# Nanobody mutants against a Cystobacterineae acyl carrier protein

Target, acyl carrier protein from Cystobacterineae (possibly a single domain): MTDGFFSGIARKLGFASEEKPHIIPDEAGLRAWLVQWLAKQIKVEPSQIDTAKRFDEYGLDSRVAVQVSGELEKIIERRLSPALLFEYPTIDELAKALAKDTAEQSDAVEA

Starting nanobody, numbered sequentially: DVQLQASGGGSVQAGGSLRLSCVASQNISNILYLGWYRQVPGSQRERVALILVENIYYAGSVEGRFTISRDNAKNSIYLQMNNLKPEDSAVYYCRAAKDDEYWGQGTQVTVSS

Predicted complex (target, then binder):
């Protein structure tokens, strides 16, 4: 839909942060979810996931990128572009970017 | 399809406690996302508590007062609400996400001063 979408959450009526505190999962929680999700996709144990390995080295394609971005939208409660998986191509980088971007999306940004 | 049945709401004086329950029609042990939301008329629904895999998060307005938990043996999700305030009055909804997302029907909590 909107890409990188920030539908009403940027101003926030979809977020608790402006009228009430909202939940922002931290980098560790997002990393843990991505590990579980990827392990399920490629049918391995979560302990076998290397969070520093690129998604394309796991053979994941653009269809999977759309799928995971849709799941992440439920977690962070804002729209995401599937392009984020190409800009941040590992679990570590994606989790860090999502945790940071969520903190910046409504006037919580520092600069 | 997973059906969620929410219960445990009611009326209570400020400072009181309530425990909300949400019973799922199917096993929830493999569900990675479980949450409680609330909605006041005229406002959008907001998330107040979340279990994401093994991590638990709360909205700042309820942290220290509310506790989310799950009991996989009973296919249930709970929200223990202590030291309730009038601003906690809302309809509370449980949510589970797996391949699709599922919502409970809501249970009203009313806190009077």
């Amino acid at each position: 839909m909107t890409d990188g979408f920030f539908s009403g959450i940027a101003r926030k009526l979809g977020f608790a942060s402006e009228e009430k505190p909202h939940i922002i999962p931290d980098e560790a929680g997002l990393r843990a979810w991505l590990v579980q999700w990827l392990a399920k996709q490629i049918k391995v144990e979560p302990s076998q996931i290397d969070t520093a390995k690129r998604f394309d080295e796991y053979g994941l394609d653009s269809r999977v990128a759309v799928q995971v971005s849709g799941e992440l939208e439920k977690i962070i409660e804002r729209r995401l572009s599937p392009a984020l998986l190409f800009e941040y191509p590992t679990i570590d980088e994606l989790a860090k970017a999502l945790a940071k971007d969520t903190a910046e999306q409504s006037d919580a940004v520092e600069a | 399809d997973v059906q969620l049945q929410a219960s445990g709401g009611g009326s209570v004086q400020a400072g009181g406690s309530l425990r909300l329950s949400c019973v799922a029609s199917q096993n929830i042990s493999n569900i990675l996302y479980l949450g409680w939301y609330r909605q006041v008329p005229g406002s959008q629904r907001e998330r107040v508590a979340l279990i994401l895999v093994e991590n638990i998060y709360y909205a700042g307005s309820v942290e220290g007062r509310f506790t989310i938990s799950r009991d996989n043996a009973k296919n249930s999700i709970y929200l223990q609400m202590n030291n309730l305030k009038p601003e906690d009055s809302a309809v509370y909804y449980c949510r589970a996400a797996k391949d699709d997302e599922y919502w409970g029907q809501g249970t009203q909590v009313t806190v009077s001063s």

All structures and outcomes here were computed, and none was measured experimentally.

## 1. Leu52Gly/Lys98Ser

Binder Leu52 (CDR2) lay against target Pro25, Trp33 and Ile75, while Lys98 (CDR3) grazed target Glu71. Introducing Leu52Gly/Lys98Ser lowered predicted affinity sharply and left no reliable pose. Glycine probably emptied a hydrophobic contact, though the mutations were not separated.

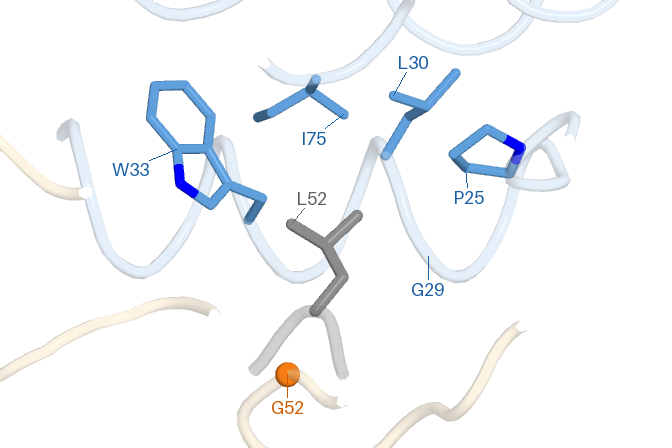
Leu52Gly on the earlier pose near target Pro25, Trp33 and Ile75, with the old side chain gray, the new orange and target residues blue. Each close-up shows one of several predicted models, with close polar atoms joined by dashes; the description keeps to bonds found in a majority of the models.

## 2. Tyr57His

Binder Tyr57 (CDR2) rested on target Ile23 and Pro25 and hydrogen-bonded to Asp26. With Tyr57His, predicted affinity fell steeply and placement became uncertain. The shorter histidine may have been unable to cover the nonpolar residues and also reach Asp26.

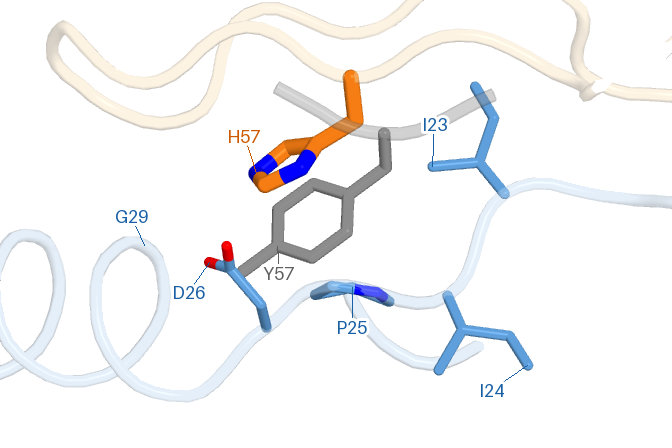
Tyr57His near target Ile23, Pro25 and Asp26.

## 3. Leu50Trp

Binder Leu50 (CDR2) contacted target Ile23. Modeling suggested that, upon Leu50Trp, the binder lost much of its affinity. Tryptophan still met Ile23, but the pose shifted, bringing binder Val53 onto target Ala32 and taking binder Tyr57 off Ile23. The indole was probably too bulky.

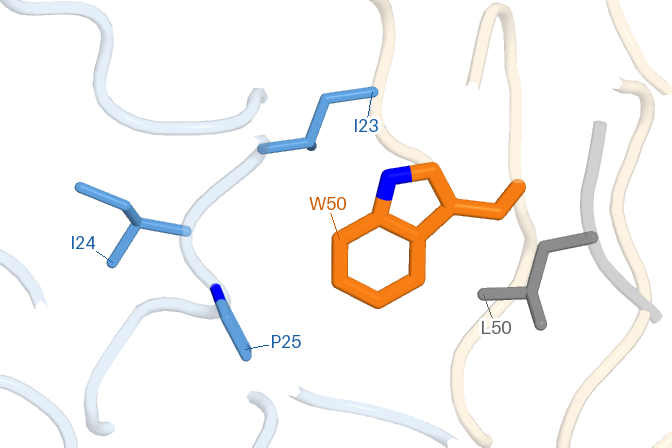
Leu50Trp near target Ile23 and Pro25.

## 4. Leu52Ile

Binder Leu52 spanned target Pro25, Trp33 and Ile75. Introducing Leu52Ile lowered predicted affinity. Isoleucine lost Ile75, suggesting that side-chain shape mattered as well as hydrophobicity. Binder Val53 gained target Ala32 and binder Arg95 bonded to the target Lys74 backbone, but binder Asp99 came near the like-charged target Glu71.

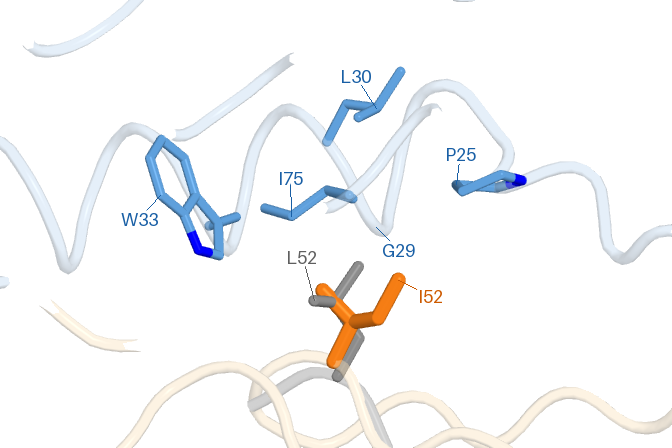
Leu52Ile near target Pro25, Trp33 and Ile75.

## 5. Tyr33Arg/Leu52Gly

Binder Tyr33 (CDR1) and Leu52 both touched target Ile75, with Leu52 also meeting Pro25 and Trp33. With Tyr33Arg/Leu52Gly, computed affinity dropped heavily and no dependable complex emerged. Stripping Leu52 while placing a charge beside Ile75 plausibly disrupted the hydrophobic patch.

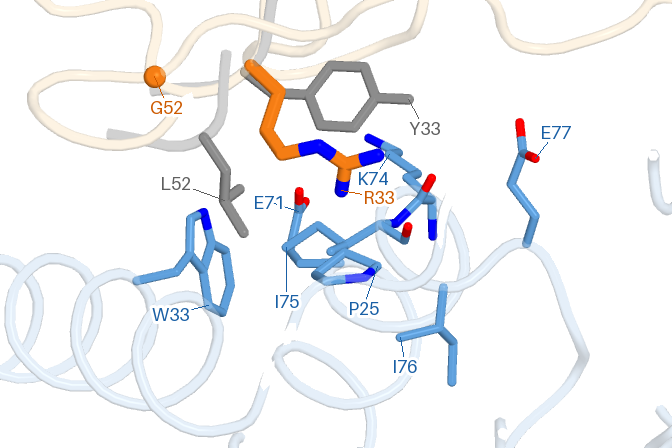
Tyr33Arg/Leu52Gly on the earlier pose near target Trp33, Lys74 and Ile75.

## 6. Tyr33Asn/Tyr57Trp

Binder Tyr33 leaned on target Ile75, and Tyr57 on target Ile23, Pro25 and Asp26. Modeling suggested a large loss of affinity upon Tyr33Asn/Tyr57Trp, with the pose unresolved. Asparagine offers less contact surface and tryptophan lacks the hydroxyl, so either could have been responsible.

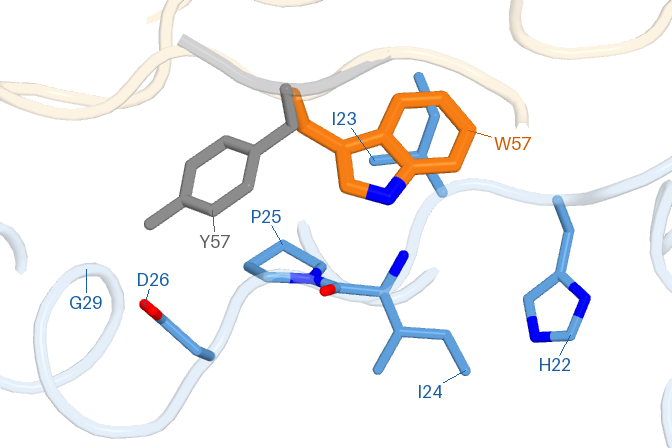
Tyr57Trp on the earlier pose near target Ile23, Pro25 and Asp26.

## 7. Tyr57Trp/Lys98Ile

Binder Tyr57 held the target's Ile23–Asp26 loop, whereas Lys98 only brushed target Glu71. Introducing Tyr57Trp/Lys98Ile greatly lowered predicted affinity and gave no trustworthy placement. Tryptophan, shared with mutant 6, was the likelier cause but was never tested alone.

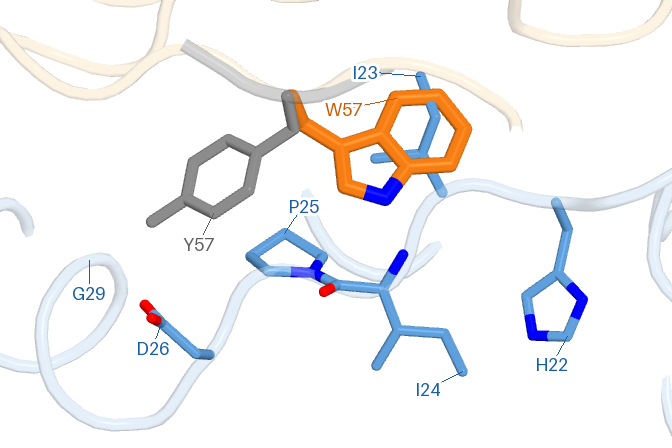
Tyr57Trp on the earlier pose beside the target's His22–Asp26 stretch.

## 8. Asn55Asp/Tyr57Leu

Binder Asn55 (CDR2) skimmed target Ala28, Gly29 and Ala32, and Tyr57 bonded to target Asp26. With Asn55Asp/Tyr57Leu, predicted affinity fell far and docking was inconclusive. Leucine cannot make that hydrogen bond, and the new aspartate may have been repelled by Asp26.

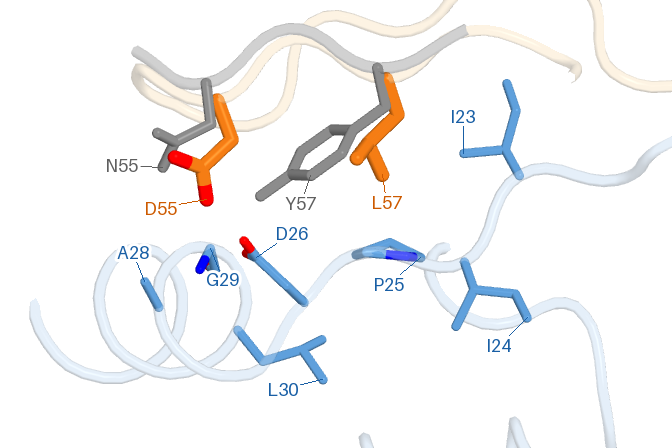
Asn55Asp/Tyr57Leu on the earlier pose near target Pro25, Asp26 and Gly29.

## 9. Asn55Leu/Asp100His

Binder Asn55 lightly touched target Ala28, Gly29 and Ala32, and Asp100 (CDR3) grazed target Lys74. Modeling suggested that, upon Asn55Leu/Asp100His, the binder lost affinity. Leu55 settled against Ala28 and Gly29, binder Leu52, Val53 and Tyr57 gained contacts on the same helix, and His100 found no steady partner. These mostly added contacts did not explain the loss.

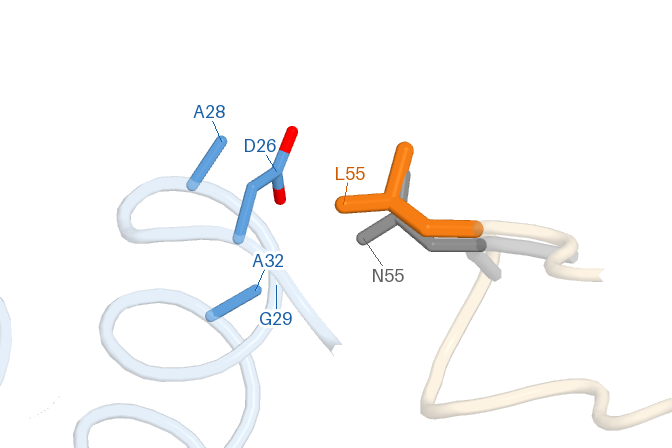
Asn55Leu near target Ala28, Gly29 and Ala32.

## 10. Ala59Tyr/Arg95Ser

Binder Ala59 (CDR2) sat against target Pro21, and Arg95 (CDR3) lay at the fringe of target Lys74 and Glu77. Introducing Ala59Tyr/Arg95Ser cut predicted affinity severely, leaving the pose in doubt. Tyrosine may have crowded Pro21, or serine may have removed a useful positive charge near Glu77.

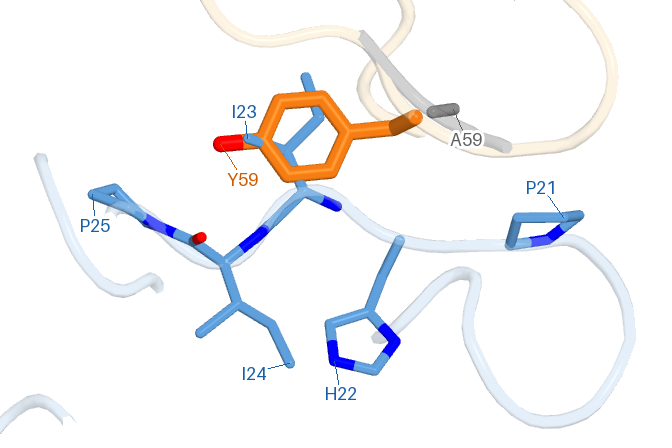
Ala59Tyr on the earlier pose near target Pro21 and Ile23.

## 11. Tyr33Phe/Asn55Asp

Binder Tyr33 contacted target Ile75, and Asn55 was just within reach of target Ala28, Gly29 and Ala32. With Tyr33Phe/Asn55Asp, predicted affinity plunged and no credible pose remained. Phenylalanine removed only a hydroxyl with no identified target partner, which cast suspicion on Asp55 without isolating it.

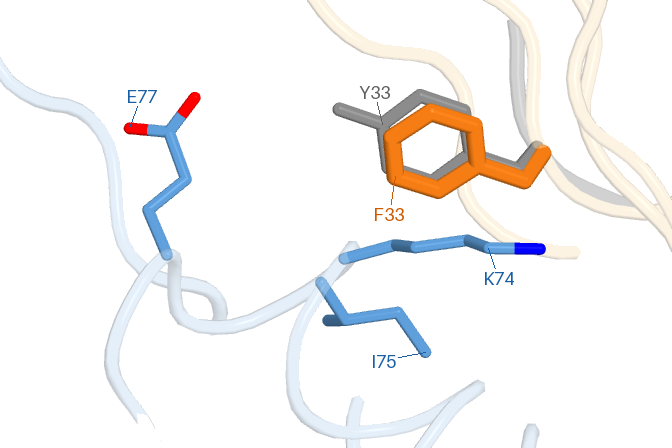
Tyr33Phe near target Lys74, Ile75 and Glu77.

## 12. Tyr33His/Tyr58Ala

Binder Tyr33 rested on target Ile75, while Tyr58 (CDR2) only grazed target Ile23. Modeling suggested that, upon Tyr33His/Tyr58Ala, the binder gained affinity, and this mutant became the working design. His33 met both Lys74 and Ile75 of the target, Ala58 stayed peripheral, and binder Val53 gained target Ala32. A compact polar ring may have suited this helix end, although Ala58 could also have contributed.

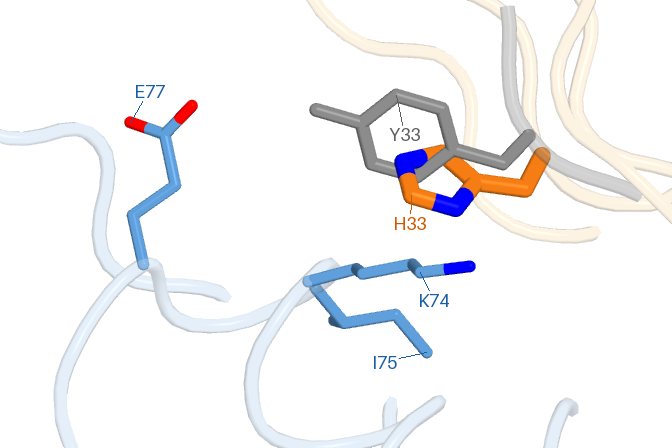
Tyr33His near target Lys74, Ile75 and Glu77.

## 13. Leu32Lys/Tyr57Asp

In the working design, binder Leu32 (CDR1) touched target Gln36, and Tyr57 covered target Ile23, Pro25 and Asp26. Introducing Leu32Lys/Tyr57Asp lowered predicted affinity drastically, with no settled pose. Aspartate replaced a hydrogen-bond donor with a like charge beside Asp26, a likely liability whatever lysine did.

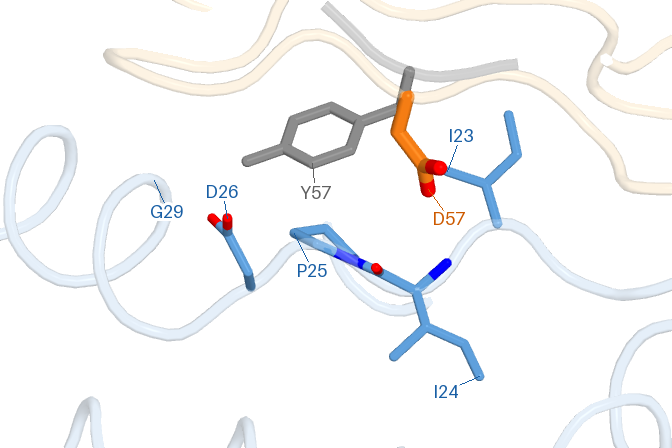
Tyr57Asp on the earlier pose near target Ile23, Pro25 and Asp26.

## 14. Asp99Glu

Binder Asp99 (CDR3) formed a salt bridge with target Lys40. With Asp99Glu, predicted affinity rose, and the mutation joined the working design. Glu99 hydrogen-bonded to target Gln67, and the backbones of binder residues 98 and 99 bonded to target Lys74. The longer side chain apparently let the loop seat better, despite lying near target Glu71 and lacking the salt bridge in this model.

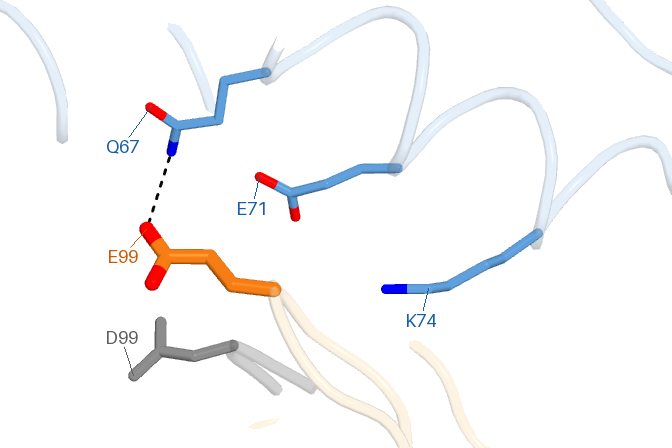
Asp99Glu near target Gln67, Glu71 and Lys74, with the old binder laid onto the new pose.

## 15. Tyr57Val/Glu99Asp

Binder Tyr57 engaged target Ile23, Pro25 and Asp26, and Glu99 bonded to target Gln67 and Lys74. Modeling suggested that Tyr57Val/Glu99Asp cost a great deal of affinity. Val57 kept only Ile23, while binder Asn55 gained target Gly29. Asp99 regained target Lys40, but binder Lys98 lost its backbone bond to Lys74. Undoing the previous gain probably explained part of the drop, and valine's short reach the rest.

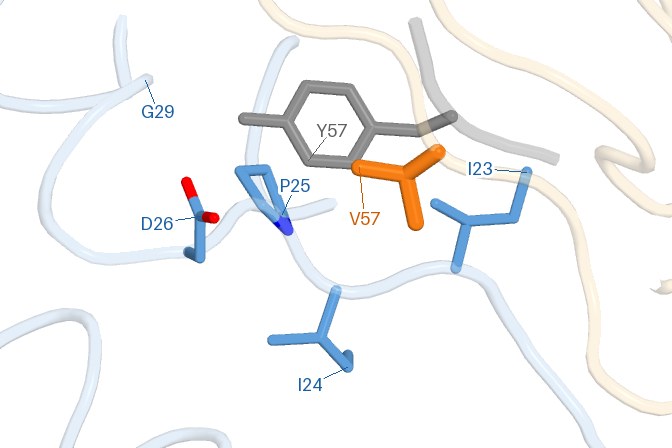
Tyr57Val near target Ile23, Pro25 and Asp26.

## 16. Leu52Asp/Asn55Ser

Binder Leu52 nestled among target Pro25, Gly29, Leu30, Trp33 and Ile75, while Asn55 skirted target Ala28, Gly29 and Ala32. Introducing Leu52Asp/Asn55Ser sharply lowered predicted affinity, and the binder could not be placed reliably. Burying a carboxylate in so nonpolar a site was the likelier cause.

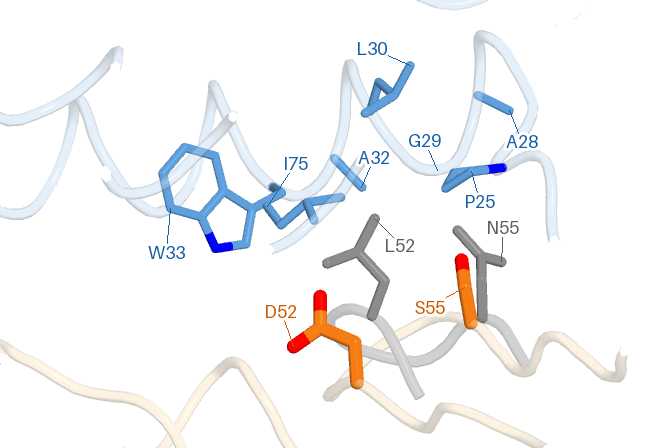
Leu52Asp/Asn55Ser on the earlier pose near target Pro25, Gly29, Trp33 and Ile75.

## 17. Leu32Asn/Lys98Asp

Binder Leu32 contacted target Gln36, and the Lys98 backbone bonded to target Lys74. With Leu32Asn/Lys98Asp, predicted affinity rose, and both mutations entered the working design. Both contacts persisted, and binder Asn55 closed onto target Gly29. Aspartate may have complemented target Lys40 and Lys74, and asparagine the polar Gln36, but their shares were unknown.

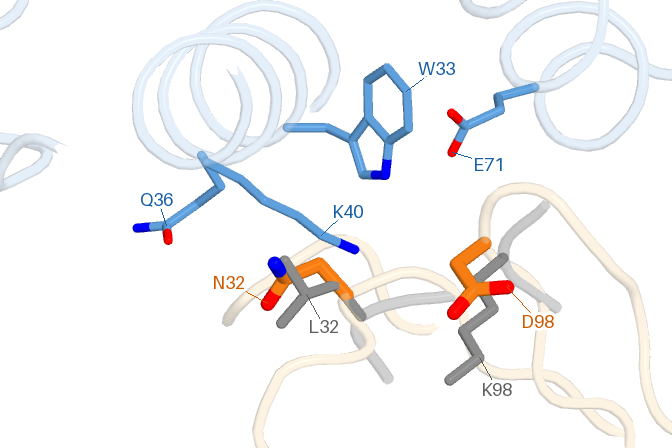
Leu32Asn/Lys98Asp near target Trp33, Gln36, Lys40 and Glu71.

## 18. Asp98Lys/Glu101Trp

The backbone of binder Asp98 bonded to target Lys74, which binder Glu101 (CDR3) only brushed. Modeling suggested that, upon Asp98Lys/Glu101Trp, the binder lost affinity. Trp101 lay against Lys74, but binder Arg95, Lys98 and Glu99 lost their hold on it. Removing negative charge near this lysine, or adding bulk, may have unseated the loop.

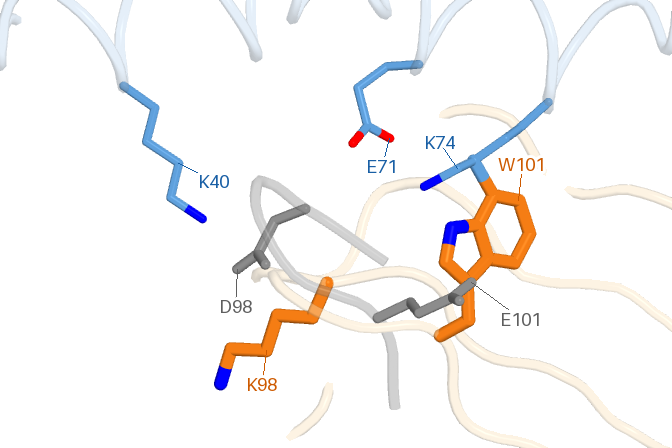
Asp98Lys/Glu101Trp near target Lys40, Glu71 and Lys74.

## 19. Asp100Gly

Binder Asp100 made only glancing contact with target Lys74. Introducing Asp100Gly left predicted affinity about the same, and it was not carried forward. Backbone bonds to Lys74 moved from binder residues 98 and 99 to Ala97 and Gly100, while binder Asp98 gained a hydrogen bond to target Trp33 and a salt bridge to target Lys40. The loop seemed to trade one arrangement for an equivalent one.

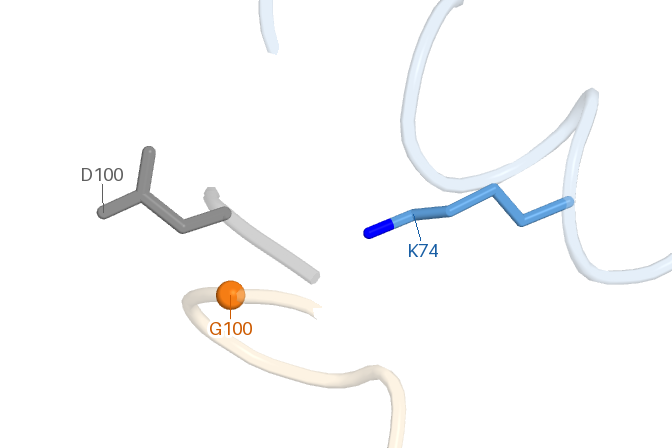
Asp100Gly near target Lys74.

## What the predictions favored

The best design was mutant 17, carrying Leu32Asn/Tyr33His/Tyr58Ala/Lys98Asp/Asp99Glu. It had a confidently modeled interface and far higher predicted affinity than the starting nanobody.

Final sequence: DVQLQASGGGSVQAGGSLRLSCVASQNISNINHLGWYRQVPGSQRERVALILVENIYAAGSVEGRFTISRDNAKNSIYLQMNNLKPEDSAVYYCRAADEDEYWGQGTQVTVSS

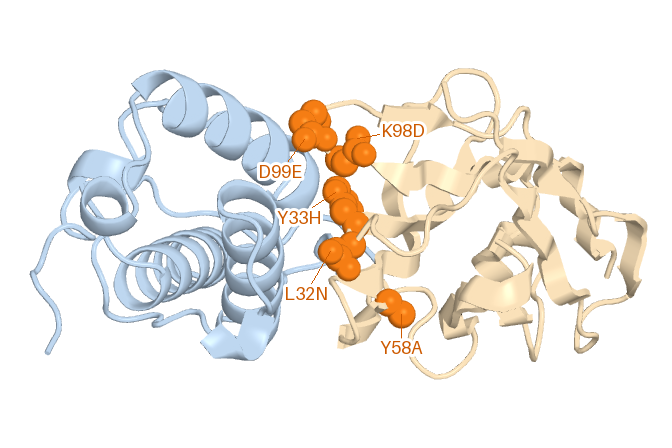
The final complex, with the target pale blue, the binder pale orange and side chains that differ from the start as orange spheres.

The predictions favored keeping the CDR2 core. Binder Leu52 fitted target Pro25, Trp33 and Ile75 better than even isoleucine. Binder Tyr57 offered a ring for target Ile23 and Pro25 and a hydroxyl for Asp26, and every mutant replacing it fared far worse. Binder Leu50 and Val53 added modestly sized hydrophobic contacts. Framework Tyr37 and Arg47 held target Glu77 by a hydrogen bond and a salt bridge, but were never varied.

The gains came around this core. In CDR1, the favored design had polar Asn32 at target Gln36 and compact His33 at target Lys74 and Ile75, though neither was tested alone. Its CDR3 was acidic, with the Asp98 and Glu99 backbones bonded to target Lys74 and, in the final model, Glu99 also reaching target Lys40 and Gln67.

The predictions argued against tryptophan at binder position 50, glycine or aspartate at 52, and replacing Tyr57. With less certainty, since these came from paired mutations, they also disfavored aspartate at 55, bulk at 59 and making CDR3 less acidic at 98 and 101.